The target is OIG-4, an immunoglobulin domain-containing protein from Caenorhabditis elegans. Its binding site spans beta strands and adjoining loops that mix nonpolar and charged side chains.

Target sequence: RGGRRGGKGKGKSNLQFAQVAEFSLVQTVLSDNRSAQIITGSHFSQTYRLGYKLLIICKARGDPRPTIKWYKEGAEIQPKASIHYYEKPIENDTIWSKLEVDPATMGDQGVYACVANNPHGVMAKNFKAEYTY

Starting nanobody: EVQLVESGGRLVRTGGSLRLSCAASGRYEAGWGKGWFRQAPGKEREVVAAIIDMPHARWHADFVKGRFTISRDNAKNTVYLQMNSLKPEDTAVYYCAAYDSMYPVKVYSYWGQGTQVTVSS

Predicted structure:
Amino acid sequence: RGGRRGGKGKGKSNLQFAQVAEFSLVQTVLSDNRSAQIITGSHFSQTYRLGYKLLIICKARGDPRPTIKWYKEGAEIQPKASIHYYEKPIENDTIWSKLEVDPATMGDQGVYACVANNPHGVMAKNFKAEYTY
Amino acid sequence: EVQLVESGGRLVRTGGSLRLSCAASGRYEAGWGKGWFRQAPGKEREVVAAIIDMPHARWHADFVKGRFTISRDNAKNTVYLQMNSLKPEDTAVYYCAAYDSMYPVKVYSYWGQGTQVTVSS
Repeated sequence: RGGRRGGKGKGKSNLQFAQVAEFSLVQTVLSDNRSAQIITGSHFSQTYRLGYKLLIICKARGDPRPTIKWYKEGAEIQPKASIHYYEKPIENDTIWSKLEVDPATMGDQGVYACVANNPHGVMAKNFKAEYTY
Repeated sequence: EVQLVESGGRLVRTGGSLRLSCAASGRYEAGWGKGWFRQAPGKEREVVAAIIDMPHARWHADFVKGRFTISRDNAKNTVYLQMNSLKPEDTAVYYCAAYDSMYPVKVYSYWGQGTQVTVSS
């Protein structure tokens, strides 16, 4: 990987967040670490009861702070009355996002994703939602 | 070792269309994350579009939505960027990039040499 980059811990050096020879490696690591990354999220398996809420959470970090968008079955989720979004910026570099489907129905079953992006990259995390009776 | 080779960049007029290709060779894996980036003179490189593994969603930056479409042909290990309604501000070197999904940090680690797209008024 080349370029005048900008570093912090990862590249494949895996000195990652590392405390190594800071100035030269830090520049490379910073460039590598600026990309949007999902750092936590709900469990992959999401079980919900019909008529109740389906809640899925993602948290992403990056410089600049990422944007999160929600997808279902590979397509960006379209607005409807049962779907609500909640967001909270955290620190200078992190965003927390929650997708709420209320009430959730049989049609809300499927594979969801949160997709985090900033100018330096895109990352996604998947969730499989299944209802119970 | 992975090699990515972009092609298809050229001079086009405003409003025109162009398709970029990125052929992958070497130890390239179909499950890796893939993206198109661009760098205009005097600006930092920025992500334009990406293929998101599982459920294989296509992501496009807001500044190209409706105009650009990322796609792939797994049989040919090739990723495409179809660019329509081109504007002068789309002038840039376009890079294909990939990241190995097995690394704990998802950073685009493999880059092509870039292909120049120039949009004239």

Structures and binding effects alike are computed estimates, untested by experiment. Numbering is sequential along each chain and follows no antibody scheme. Residues belong to the nanobody unless marked as the target's. Each design is made from, and compared with, the best so far, called the working design.

What does p.Met54Asn + p.Val105Tyr do? In CDR2, the Met54 backbone hydrogen-bonds to target Asn126; in CDR3, Val105 grazes target Gln37.

Result: The pair is expected to reduce affinity, with some doubt, and is dropped. Asn54 keeps the bond, and the Tyr105 backbone bonds to target Gln37. However, the binder shifts and loses the salt bridge from Lys65 to target Glu76, possibly outweighing that gain.

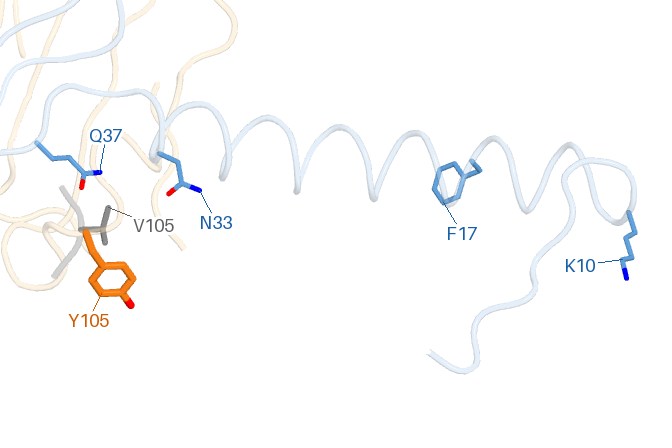
The edit p.Val105Tyr is shown with the old side chain gray, the new one orange, and target Lys10, Phe17, Asn33 and Gln37 blue. The close-ups each come from a single predicted structure, whose polar contacts are dashed; some don't hold up in repeat predictions, and the text doesn't count them.

How does p.Tyr99Asn + p.Val105Gly fare? These CDR3 residues only brush target Val122 and Gln37, respectively.

Result: Expected affinity is about the same, so the working design stands. Neither replacement holds a steady contact, suggesting that the old side chains add little here.

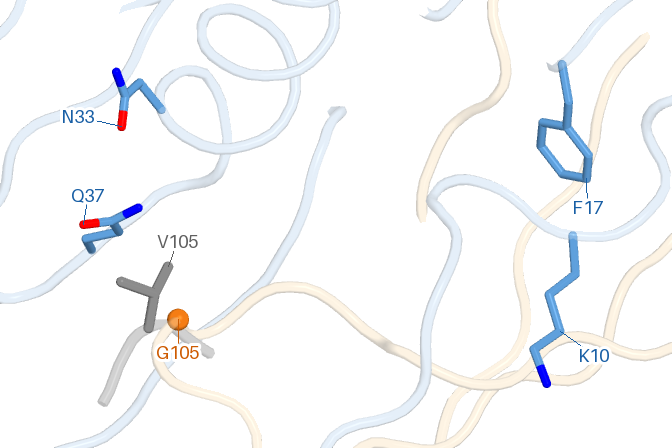
The edit p.Val105Gly appears with target Lys10, Phe17, Asn33 and Gln37.

What follows from p.Tyr108Val? Tyr108, in CDR3, lightly touches target His120, Gly121 and Val122.

Result: An equally strong binder is expected, roughly, and the edit is not kept. The nanobody docks differently, with the Val108 backbone bonding to target Arg1, so more than one side chain is being compared.

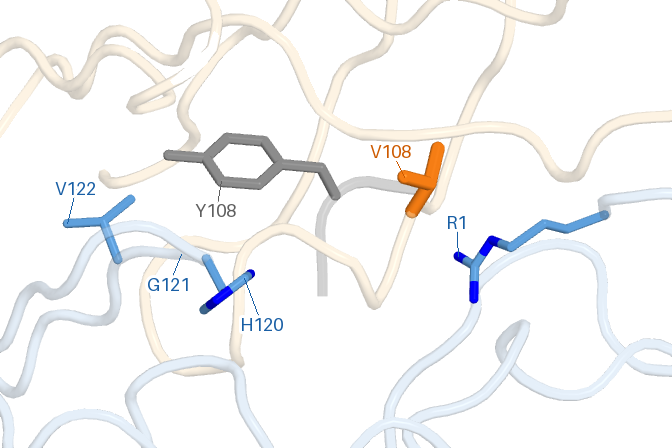
Target Arg1, His120, Gly121 and Val122 accompany p.Tyr108Val.

What about p.Ala57Val + p.Tyr103Ser? Ala57, in CDR2, rests against target Tyr71 and Gly74, while Tyr103, in CDR3, has no lasting contact.

Result: The pair is expected to enhance affinity and enters the working design. Val57 meets target Tyr71 and Val115, and a shift brings Pro55 against target Ala113. Valine may fill this nonpolar patch better. Ser103 has no stable partner, but neither edit is tested alone.

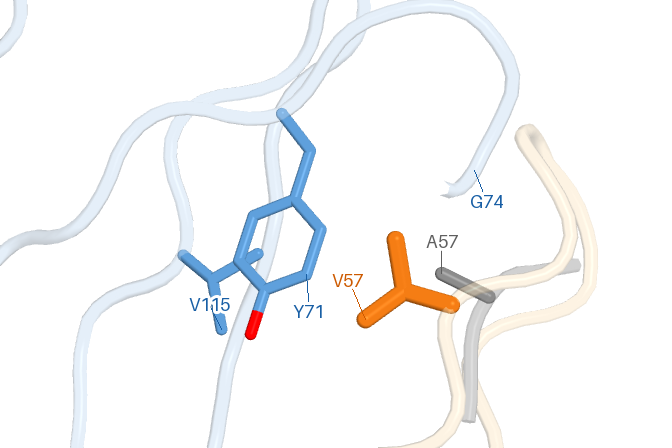
The edit p.Ala57Val is drawn with target Tyr71, Gly74 and Val115.

What happens with p.Ile52Met + p.Trp59His, both in CDR2? Ile52 lies against target Ala124, and Trp59 against target Asn117 and Val122.

Result: A far weaker binder is expected, and both edits are discarded. Those partners remain, and His59 adds a hydrogen bond to target Asn117, but the binder moves and Val47, Met54 and Pro55 lose contacts. A smaller ring and a more flexible chain may support the interface less well.

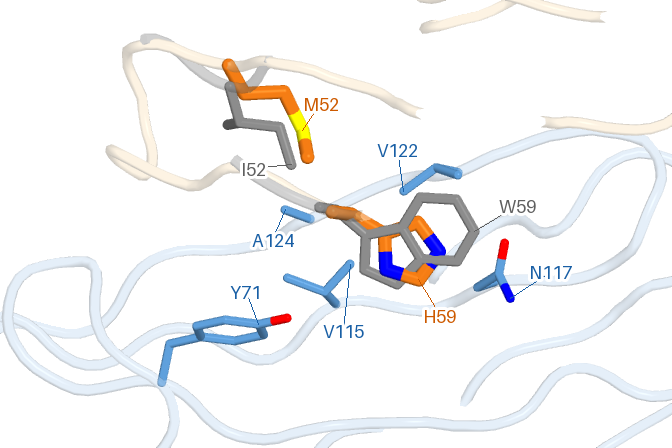
With the old binder overlaid on the new pose, p.Ile52Met + p.Trp59His appears with target Asn117, Val122 and Ala124.

How does p.Ile52Tyr + p.Trp59Asn compare? Again, Ile52 starts against target Ala124, and Trp59 against target Asn117 and Val122.

Result: This pair is expected to reduce affinity and is left out. In a different binding arrangement, Tyr52 hydrogen-bonds to the backbone of target Val122 and Ala124, and Asn59 to target Asn117 and Asn118. Such bonds may not repay the loss of tryptophan's broad nonpolar face.

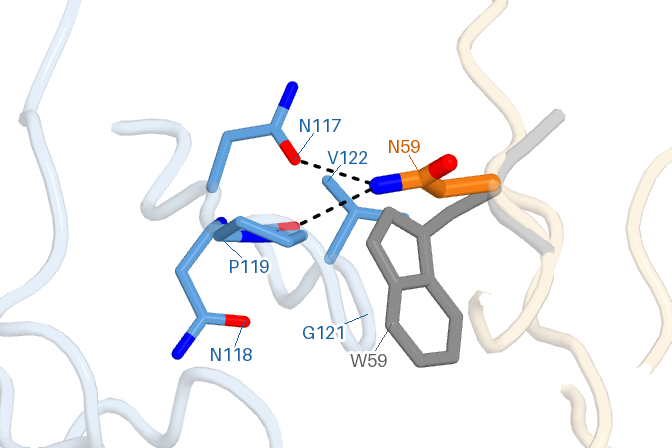
An overlay of the old binder on the new pose shows p.Trp59Asn with target Asn117, Asn118 and Val122.

What does p.Trp32Lys change? Trp32, in CDR1, has no persistent target contact.

Result: The edit is expected to enhance affinity slightly and is carried forward. Lys32 also lacks a steady partner, so the effect is presumably indirect. Trp59 regains target Val115 and Asp62 its salt bridge to target Lys69, although other contacts lapse.

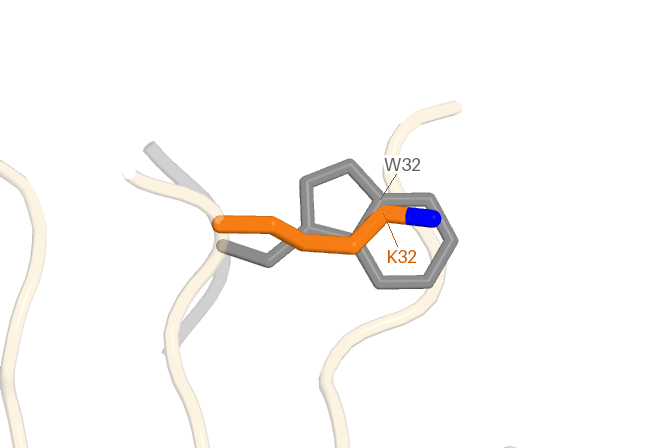
The edit p.Trp32Lys is shown with no target residue near enough to draw.

What comes of p.Tyr99Asp? Tyr99 now hydrogen-bonds to the backbone of target Val122.

Result: The design is expected to be a weaker binder and is set aside. Asp99 only skims target Val26, Gln27 and Thr28, while Ala50 and Ile52 slip off target Val122. The shorter side chain seems to give up a bond without securing a replacement.

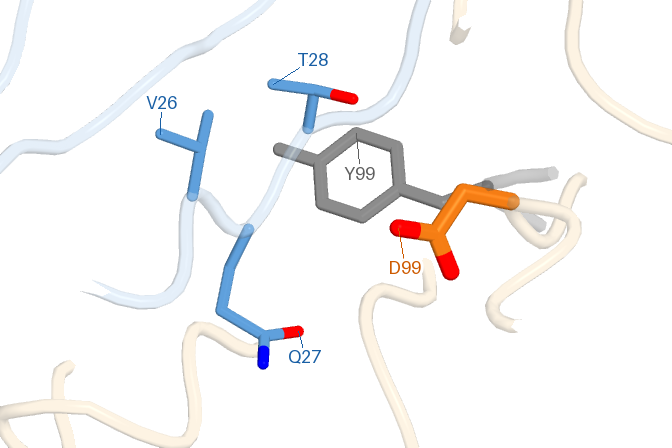
Target Val26, Gln27 and Thr28 appear with p.Tyr99Asp, the old binder superposed on the new pose.

What is the effect of p.His56Gly? His56, in CDR2, just reaches target Gly74.

Result: Little change in affinity is expected, and histidine stays. Gly56 makes no lasting contact, which suggests this side chain is peripheral.

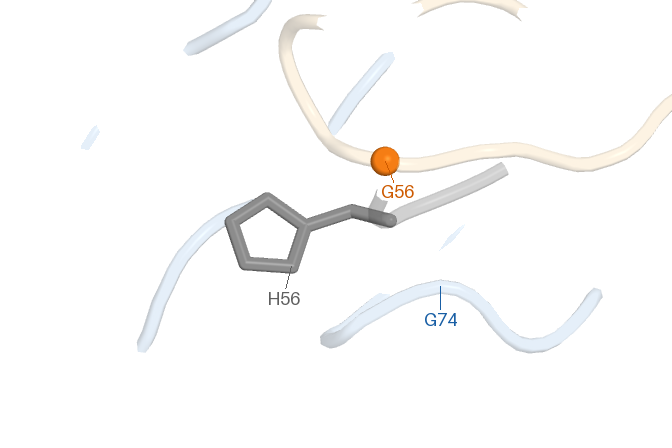
The edit p.His56Gly is pictured with target Gly74.

How does p.Val105Gly behave alone? Val105 still grazes target Gln37.

Result: Affinity is expected to stay about level, so valine remains. Gly105 brushes target Ser13, Asn14 and Phe17, while framework Phe37 trades target His120 for target Val29 and Ser31. Gains and losses may cancel.

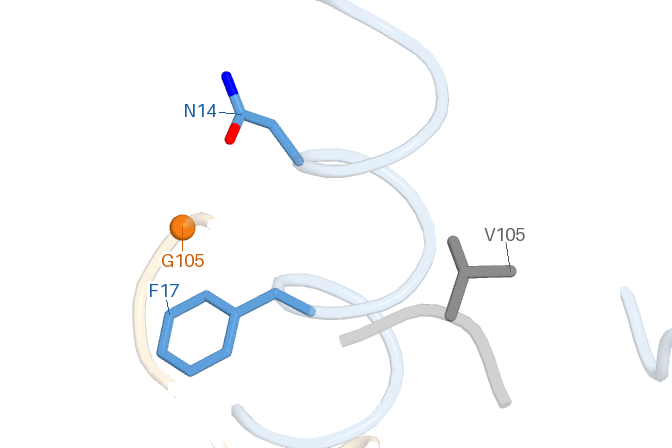
The edit p.Val105Gly appears with target Asn14 and Phe17, the old binder fitted onto the new pose.

What does p.Ala50Tyr + p.His56Thr do in CDR2? Ala50 sits against target Val122, and His56 brushes target Gly74.

Result: The pair is expected to reduce affinity greatly and is rejected. Both positions keep their partners, but Ile52 loses target Val122 and Ala124. Bulky tyrosine may wedge the surfaces apart, though threonine's share is unknown.

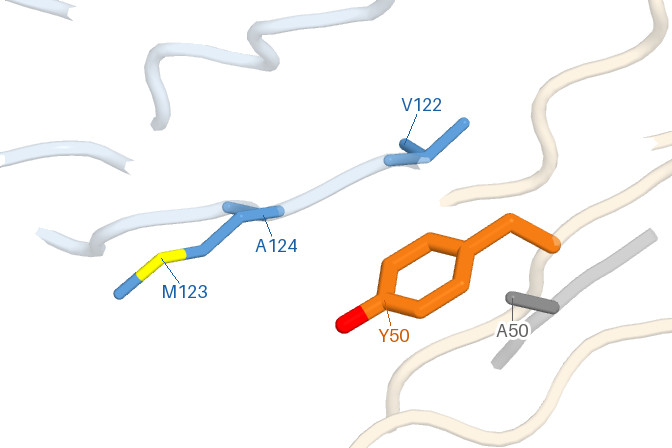
Target Val122, Met123 and Ala124 are drawn with p.Ala50Tyr.

What about p.His56Pro + p.Val105Asp? The old residues make glancing contact with target Gly74 and Gln37, respectively.

Result: A weaker binder is expected, and the working design stands. Pro56 still grazes target Gly74, and Asp105 forms a salt bridge with target Lys8. Meanwhile Val47 and Ala50 leave target Val122, perhaps costing more than the charge pair returns.

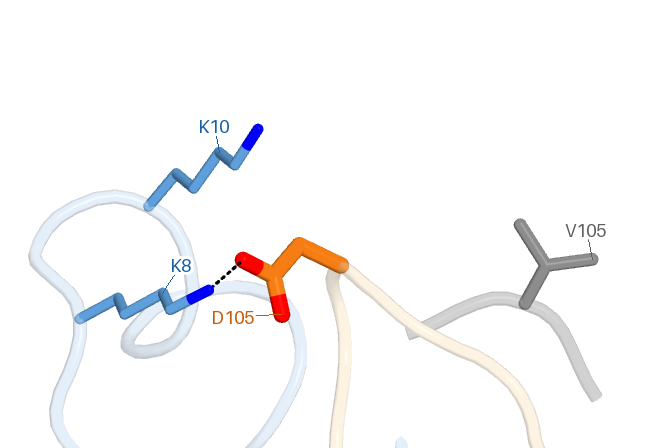
With the old binder placed on the new pose, p.Val105Asp appears with target Lys8 and Lys10.

And p.Val105Asp by itself? It replaces the same light contact with target Gln37.

Result: This too is expected to reduce affinity and is dropped. Asp105 lies against target Leu15 and Val29, unpromising neighbors for a charge. Val47 and Ala50 again lose target Val122, suggesting that aspartate disturbs this packing even without proline.

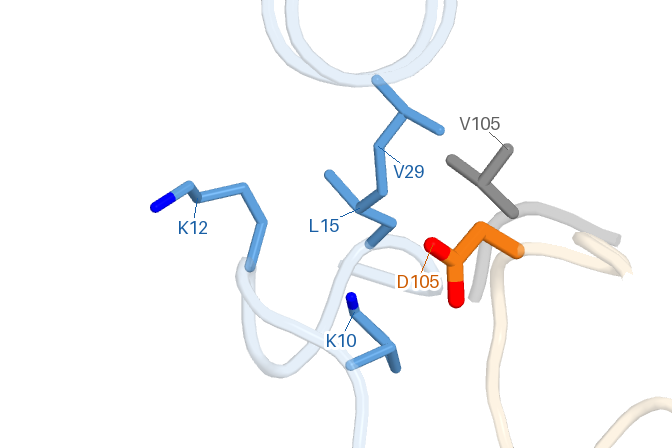
The edit p.Val105Asp is shown with target Lys10, Lys12, Leu15 and Val29, the old binder overlaid on the new pose.

How does p.Val57Ala + p.Trp59Phe fare? Val57 contacts target Tyr71 and Val115, while Trp59 covers target Val115, Asn117 and Val122.

Result: The design is expected to be a weaker binder and is not adopted. Phe59 keeps those partners, but Ala57 hardly reaches target Val115, and the salt bridge from Lys65 to target Glu76 disappears. Shrinking both residues probably underfills the patch.

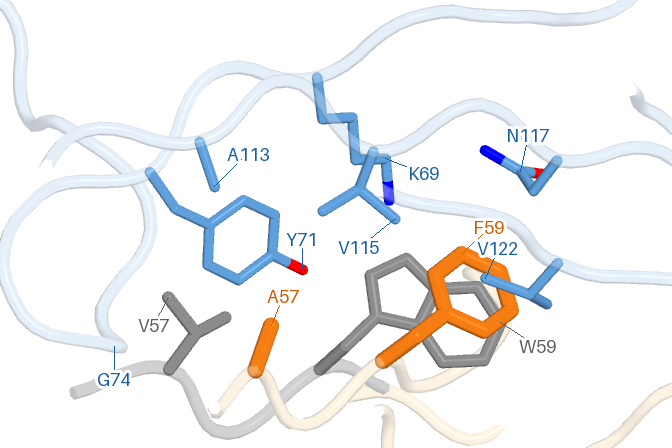
The pair p.Val57Ala + p.Trp59Phe appears with target Tyr71, Val115, Asn117 and Val122.

What follows from p.Tyr108Val + p.Ser109Ile in CDR3? Tyr108 now leans on target Gly121, and Ser109 has no regular partner.

Result: These edits are expected to reduce affinity, and neither is kept. Val108 meets target Glu22 and Val26, and Ile109 target Val26 and Leu30. The new packing apparently fails to compensate for contacts lost at target His120 and Val122.

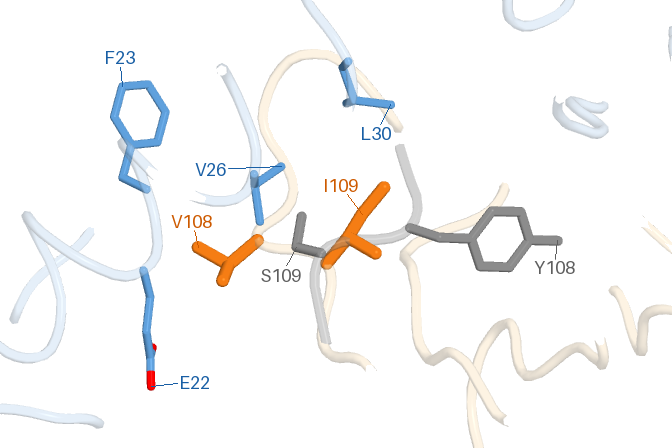
An overlay of the old binder on the new pose shows p.Tyr108Val + p.Ser109Ile with target Glu22, Val26 and Leu30.

What happens with p.Val107Ser + p.Tyr108Gly? Val107, in CDR3, skims target Ser35 and Gln37, and Tyr108 rests on target Gly121.

Result: Comparable affinity is expected, leaving the working design unchanged. Gly108 has no steady contact, but Ser107 settles against target Leu30 and Phe37 against target Val29 and Ser31, possibly offsetting the losses.

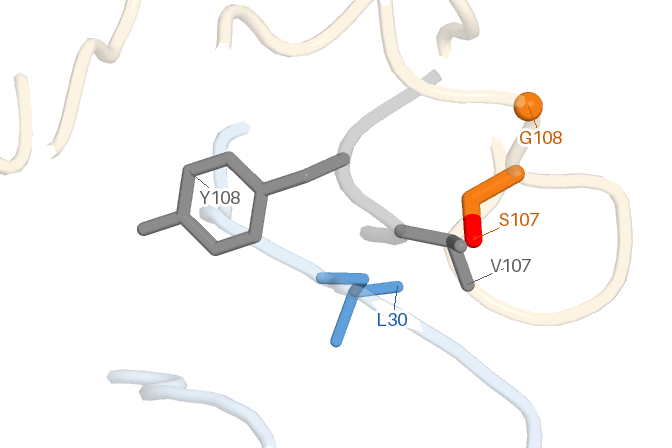
Target Leu30 accompanies p.Val107Ser + p.Tyr108Gly, the old binder superposed on the new pose.

What does p.Gly33Met + p.Tyr99Asp do? Gly33, in CDR1, has no stable contact, and Tyr99 bonds to the backbone of target Val122.

Result: This is expected to be a stronger binder and becomes the working design. Asp99 hydrogen-bonds to both backbone and side chain of target Thr28, and the Asp53 backbone bonds to target Gln27. Since p.Tyr99Asp alone is expected to reduce affinity, Met33 makes the difference in this pairing. It has no steady target contact, so it may help position the loops from within the nanobody.

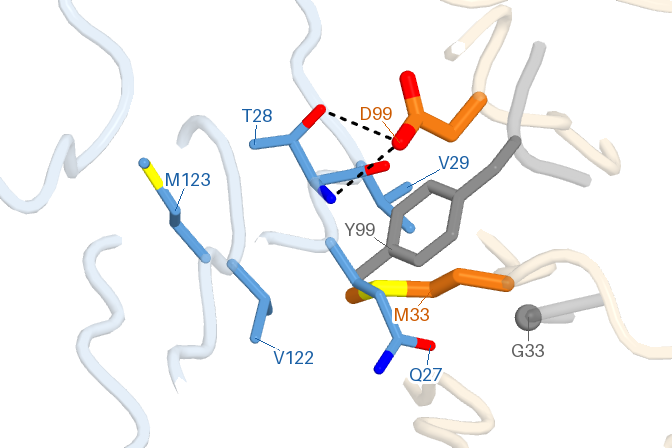
The pair p.Gly33Met + p.Tyr99Asp is drawn with target Gln27, Thr28, Val29 and Val122.

The best design overall carries p.Trp32Lys + p.Gly33Met + p.Ala57Val + p.Tyr99Asp + p.Tyr103Ser. It is expected to be a far stronger binder than the starting nanobody, and its interface is predicted with confidence.

Final sequence: EVQLVESGGRLVRTGGSLRLSCAASGRYEAGKMKGWFRQAPGKEREVVAAIIDMPHVRWHADFVKGRFTISRDNAKNTVYLQMNSLKPEDTAVYYCAADDSMSPVKVYSYWGQGTQVTVSS

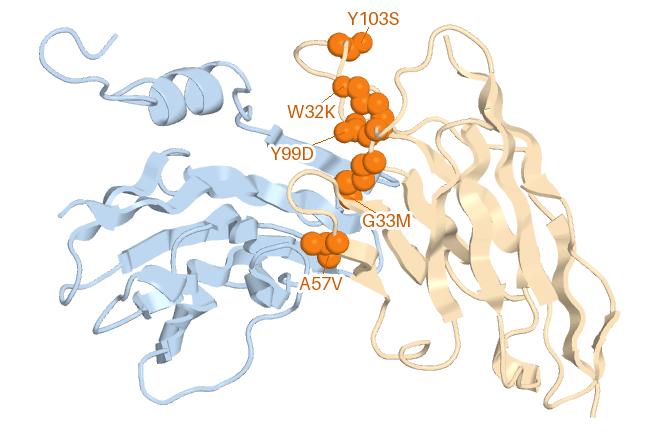
The final complex shows the target in pale blue and the binder in pale orange, with side chains changed from the start as orange spheres.

For this target, the predictions favor a closely fitted nonpolar center: Val47 against target Pro119, Gly121 and Val122, Ile52 against target Ala124, Val57 against target Tyr71, and the broad Trp59 ring across target Val115, Asn117 and Val122. Phe37, Met54 and Pro55 extend this packing. Around it, framework Glu44, Asp62 and Lys65 supply opposite charges for target Arg34, Lys69 and Glu76, respectively. Aspartate at position 99 adds hydrogen bonds to target Thr28, but is favored only alongside Met33.

The predictions tolerate glycine at positions 56 and 105. They disfavor aspartate at 105, the tested combinations that enlarge Ala50 or shrink Trp59, and new CDR3 contacts gained while Val47 leaves target Val122.